The target is UPF0235 protein F6A13_01600 from Acidithiobacillus.

Target sequence: MTSSETRPPYLRADGDDLYVRVHVQPGAKIDAIGGCHGDALKIRLRARPVDGAANTALSALLCATLRLKRQQITLVQGESARDKVLRISAAPTHVQTQLRKYAESAHSPALDREDR

Starting minibinder sequence: SNLEKEARKIIKEVEAEAKKKGKSPKDTKIVVEFIKAVGEGRELPQEKLIEYSITAMFMAESMGPVGQRLLDFLFDN

Predicted structure:
Amino acid sequence: MTSSETRPPYLRADGDDLYVRVHVQPGAKIDAIGGCHGDALKIRLRARPVDGAANTALSALLCATLRLKRQQITLVQGESARDKVLRISAAPTHVQTQLRKYAESAHSPALDREDR
Amino acid sequence: SNLEKEARKIIKEVEAEAKKKGKSPKDTKIVVEFIKAVGEGRELPQEKLIEYSITAMFMAESMGPVGQRLLDFLFDN
Repeated sequence: MTSSETRPPYLRADGDDLYVRVHVQPGAKIDAIGGCHGDALKIRLRARPVDGAANTALSALLCATLRLKRQQITLVQGESARDKVLRISAAPTHVQTQLRKYAESAHSPALDREDR
Repeated sequence: SNLEKEARKIIKEVEAEAKKKGKSPKDTKIVVEFIKAVGEGRELPQEKLIEYSITAMFMAESMGPVGQRLLDFLFDN
């Protein structure tokens, strides 16, 4: 197994910042982070896809699970799309490790079955 | 501790504003528990931490300056 410290498809480091590709599934039955959808980290949110509710829930979930401050997270692409790019500024070193663990987890069995 | 004292102050503000705005008592209890956990330095299980964080951010959106102080306490200090 190769050391993958350099290039997971959902994650790119740029100085002290991390850029994270996420695929958001709004209107889900639970709020969870785990697994991948293509090249993006999969995030399920109960929030509906209206009035920025999914973006609010996404920010909250990431702050909670990665122990980040709200100011550290910027939505840089995909404001009204399911596929989003986030910038995490001044990311502590644990963030990359934790994101890789989430990407490797087998999550969302019901929704994943429908995705084939 | 100073964090616990700040938490008690924020709890009073949140409870008063949530009652004034007719927010769900269930959601208010969730946010209060989150404030207490943060103030006491308690770790929450991940599922609760996610639920509580989302509930707090949505509640704060309708609470004006009290909402801003709540989010600063929970996420930005």

All structures and outcomes described here are computed predictions, and none has been checked by experiment.

## Candidate 1: S53E and I54M

Both substitutions fall in binder helix 3, where S53 rests on target A60 and I54 meets target D31, A57 and A60. Predicted affinity is much lower than for the starting design, which remains the baseline. No reliable complex emerges. Longer side chains may fit poorly against these alanines, though either substitution could be responsible.

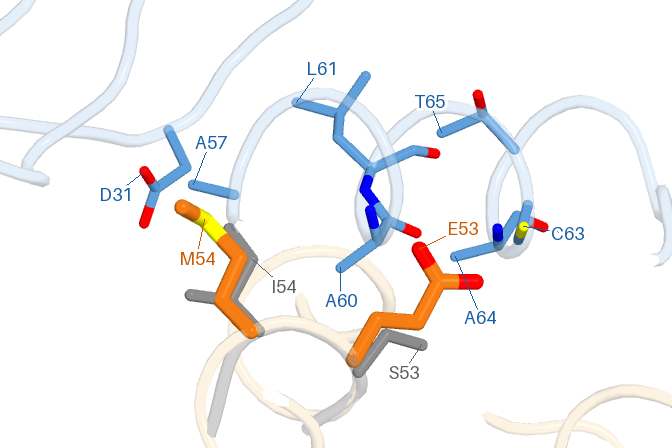
S53E and I54M are laid onto the earlier design's pose, with old side chains gray, new ones orange and target residues, including D31, A57 and A60, blue. Only one of the repeated predictions is pictured each time, with dashes for its possible hydrogen bonds; the text follows the consensus of the predictions, so the two can differ.

## Candidate 2: Q68E and D76H

In binder helix 4, Q68 only grazes target R70, while D76 forms a salt bridge with that arginine and a hydrogen bond to its backbone. The pair brings a large predicted loss and is dropped. The binder's placement becomes uncertain, plausibly because histidine lacks the aspartate's negative charge.

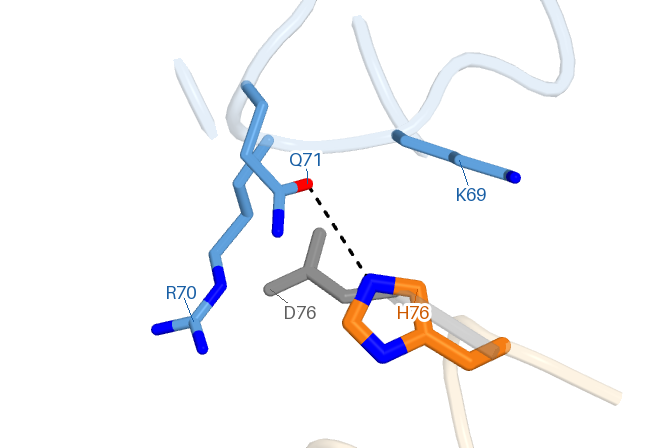
D76H is shown with target K69, R70 and Q71.

## Candidate 3: Q46D and I50A

On helix 3, binder Q46 contacts target T65 and hydrogen-bonds to Y102, and binder I50 lies against target D31, L61 and T65. Predicted affinity falls sharply, so the baseline stands. There is no dependable bound structure, but both replacements are shorter and may fail to reach their partners.

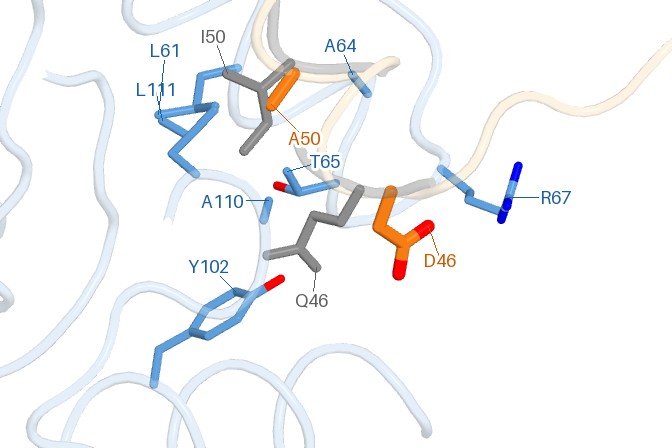
Q46D and I50A appear near target L61, T65 and Y102.

## Candidate 4: I50V

This substitution removes one carbon from the binder side chain facing target D31, L61 and T65. The predicted loss is large, and isoleucine stays. With even this small trim leaving the binding mode unresolved, the site seems to need isoleucine's full reach.

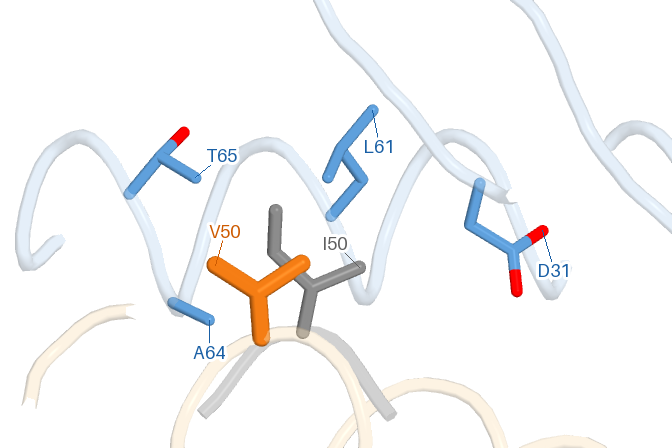
I50V is drawn with target D31, L61, A64 and T65.

## Candidate 5: I54V

The same trim is applied to binder I54, which covers target D31, A57 and A60. Predicted affinity is far lower, leaving the baseline unchanged. The variant finds no convincing placement, perhaps because valine leaves a gap over the small alanines.

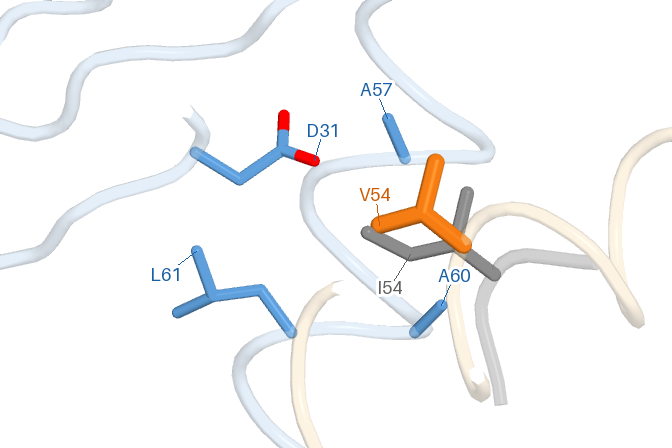
I54V is shown beside target D31, A57, A60 and L61.

## Candidate 6: L71Y

Binder L71, in helix 4, leans against target R70. Tyrosine gives a predicted loss and is not kept. Its contacts cannot be assigned reliably, but the larger ring may crowd the arginine.

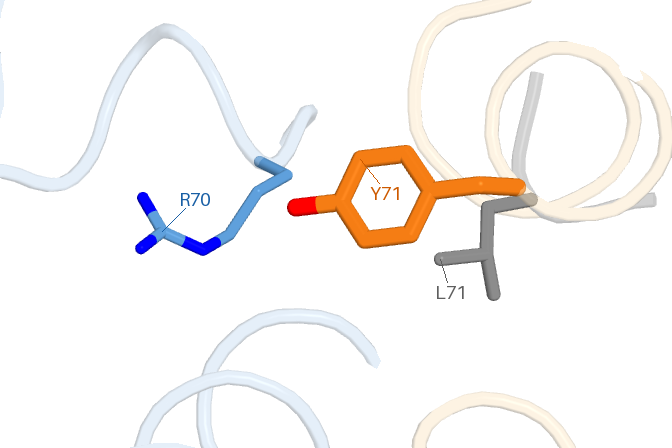
L71Y appears with target R70.

## Candidate 7: D76E

Binder D76, which engages both the side chain and backbone of target R70, grows by one carbon and keeps its charge. Predicted affinity is much lower, so aspartate remains. No trustworthy complex results, suggesting that the carboxylate's position matters as well as its charge.

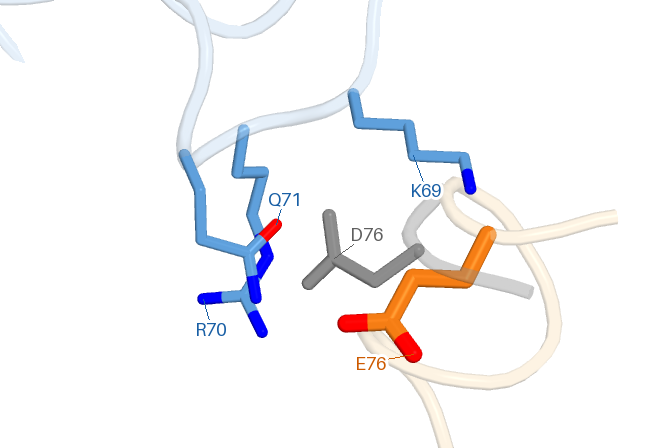
D76E is laid onto the earlier design's pose near target K69, R70 and Q71.

## Candidate 8: S53A

Binder S53, lying against target A60, loses its hydroxyl. The result is a large predicted gain, and this candidate becomes the baseline. Alanine keeps the A60 contact, while binder E43 gains a salt bridge with target R67 and binder M57 reaches target T56. A small, helix-favoring, nonpolar residue probably lets the helices settle together without burying a polar group.

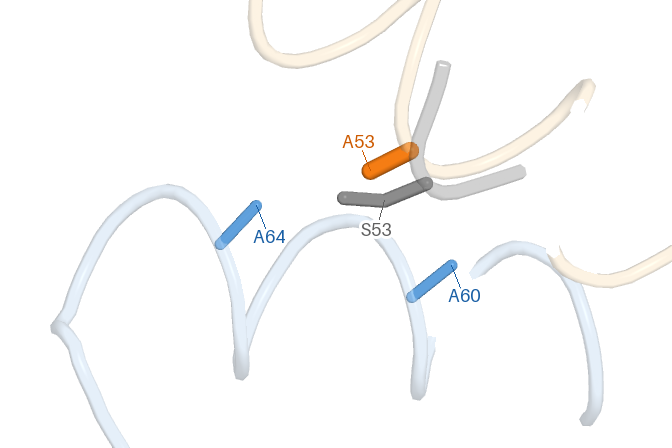
S53A is drawn with target A60 and A64.

## Candidate 9: F58L and F75L

Binder F58 in helix 3 covers target A53, T56 and A57, and binder F75 in helix 4 touches target C63 and R70. Predicted affinity is lower, and both rings are retained. The leucines give up target A57 and C63, respectively. Binder E61 adds packing against target T56, but binder E43 loses its salt bridge, and binder D76 loses its packing and backbone hydrogen bond with target R70. Reduced bulk at either position may shift the wider interface.

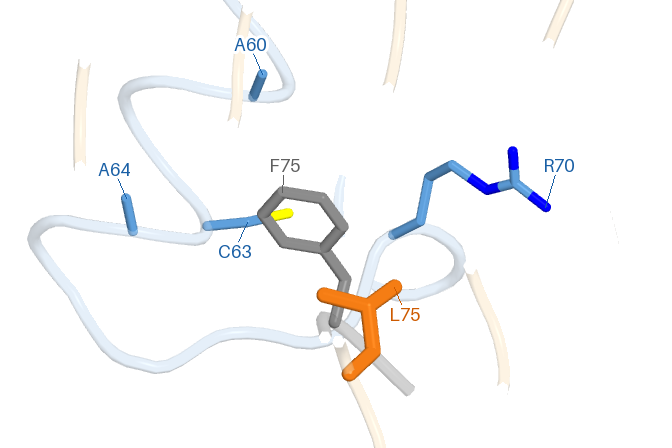
F75L is shown with target A60, C63, A64 and R70.

## Candidate 10: I50M and A53F

Binder I50 meets target D31, L61 and T65, and binder A53 faces target A60. A large predicted loss rules the pair out. The bound arrangement is uncertain. Phenylalanine may wedge the helices apart, although methionine could also contribute.

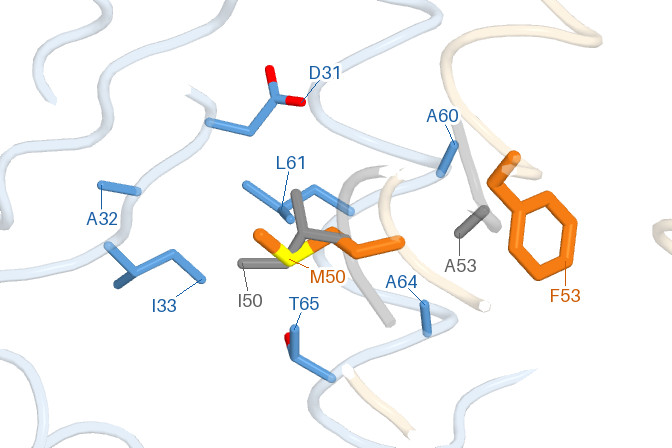
I50M and A53F appear among target D31, A60, L61 and T65.

## Candidate 11: E43R

This substitution reverses the charge of a binder loop residue paired with target R67. Predicted affinity drops far below the baseline, so glutamate stays. The arginine makes no lasting target contact, and binder M57 loses touch with target S59. Replacing attraction with repulsion is a likely cause.

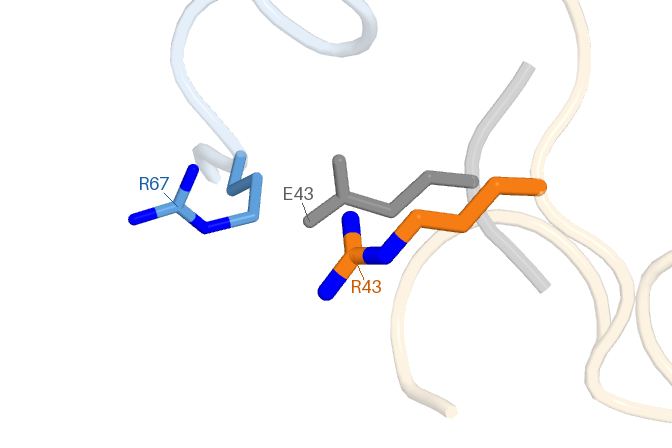
E43R is drawn with target R67.

## Candidate 12: S24D and E61K

Binder S24 lies in a loop without persistent target contact, while binder E61 in helix 3 hydrogen-bonds to target T56. Predicted affinity is higher, and both substitutions enter the baseline. D24 likewise has no stable partner, and K61 also hydrogen-bonds to target T56. These contacts do not explain the gain or show which substitution supplies it.

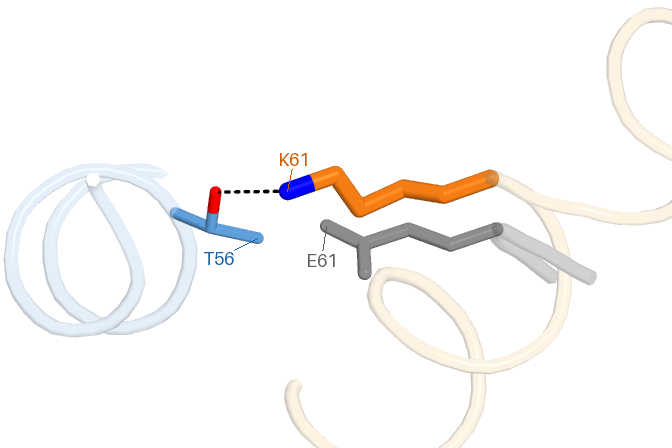
E61K is shown beside target T56.

## Candidate 13: Q46D and A53S

Binder Q46 touches and hydrogen-bonds to target Y102, and binder A53 sits against target A60. Changing both produces a large predicted loss, and neither substitution is kept. No clear binding mode remains. Restoring serine probably undoes alanine's benefit, while the effect of Q46D alone is unknown.

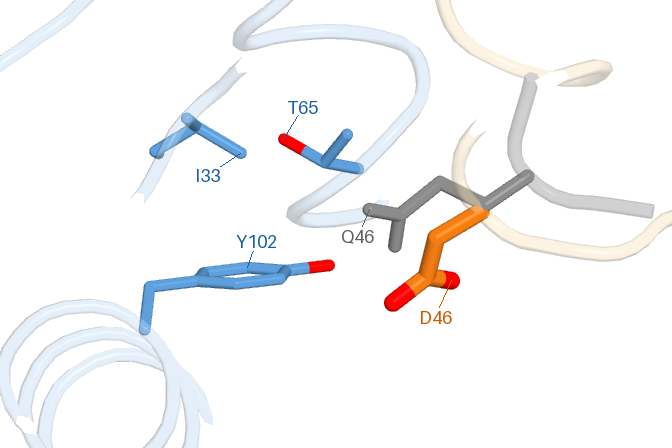
Q46D appears with target I33, T65 and Y102.

## Candidate 14: N77E

The binder's C-terminal N77 just brushes target K69. Predicted affinity is much lower with glutamate, so the baseline holds. Despite the nearby lysine, the new acid forms no consistent target contact. So small a change in contacts leaves the size of the loss unexplained.

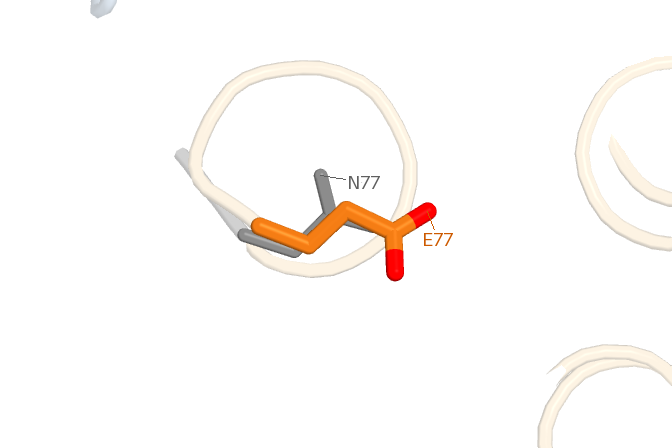
N77E is shown with no target residue close enough to draw.

## Candidate 15: I54W

Tryptophan replaces the binder isoleucine over target D31, A57 and A60. The predicted loss is large, and I54 is kept. The complex cannot be modelled with confidence. Since smaller valine also loses, this position appears to need a particular size and shape.

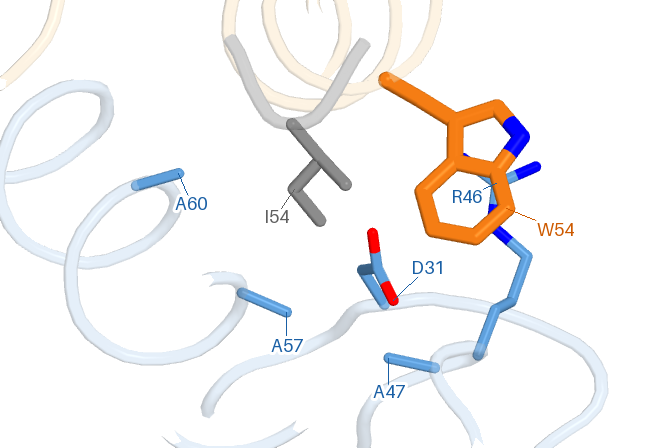
I54W is drawn with target D31, R46, A47, A57 and A60.

## Candidate 16: L49F and D76T

Binder L49 in helix 3 rests on target A64, and binder D76 holds target R70 by side chain and backbone. Predicted affinity is far lower, and the pair is discarded. The binder has no well-defined placement. Losing the carboxylate is a plausible cause, but the added ring may matter too.

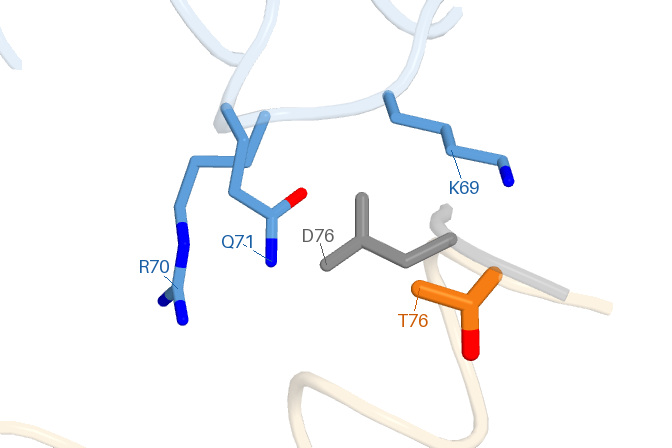
D76T appears near target K69, R70 and Q71.

## Candidate 17: Q68E

Binder Q68, in only glancing contact with target R70, now changes on its own. A predicted gain makes this the new baseline. E68 forms a salt bridge with the arginine, joining binder D72 and D76 and probably improving charge complementarity. This points to D76H as the liability in candidate 2, although the baseline differs.

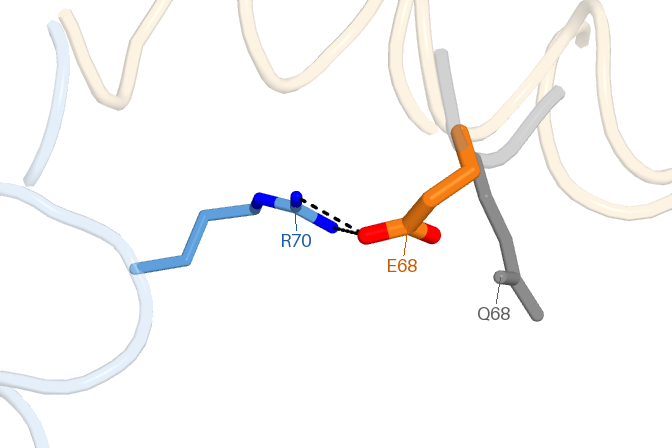
Q68E is shown with target R70.

## Candidate 18: L49G

Glycine removes the binder side chain covering target A64. Predicted affinity is much lower, and leucine stays. No credible complex is obtained, possibly because glycine both sacrifices nonpolar contact and destabilizes helix 3.

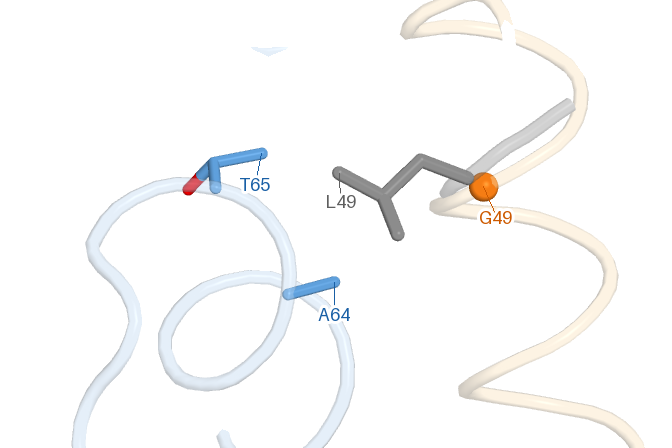
L49G is drawn with target A64 and T65.

## What the predictions favor

Candidate 17 is the best design overall, carrying S24D, S53A, E61K and Q68E. Its interface is modelled with confidence, and its predicted affinity is much higher than the starting design's.

Final sequence: SNLEKEARKIIKEVEAEAKKKGKDPKDTKIVVEFIKAVGEGRELPQEKLIEYAITAMFMAKSMGPVGERLLDFLFDN

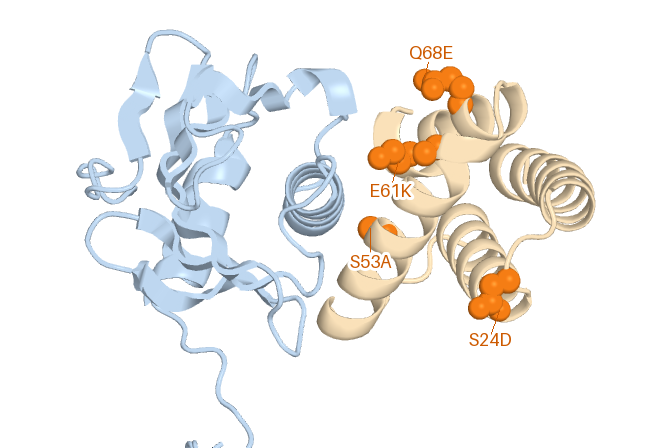
The final complex shows the target in pale blue and the binder in pale orange, with side chains that differ from the start as orange spheres.

The predictions favor a closely fitted nonpolar face on binder helix 3. Alanine is preferred at position 53, opposite target A60, with leucine at 49 and isoleucines at 50 and 54. Binder M57, F58 and, from helix 4, F75 extend the packing, while binder Q46 hydrogen-bonds to target Y102.

The other focus is target R70, which the predictions favor surrounding with acids at binder positions 68, 72 and 76, supported by L71 and F75. Aspartate is preferred over glutamate at 76.

Binder changes to avoid, on this evidence, are trimming positions 49, 50 or 54, placing large rings at 54 or 71, and replacing both interface phenylalanines with leucine. N77E and E43R are also disfavored, even though neither position is among the final interface's main contacts.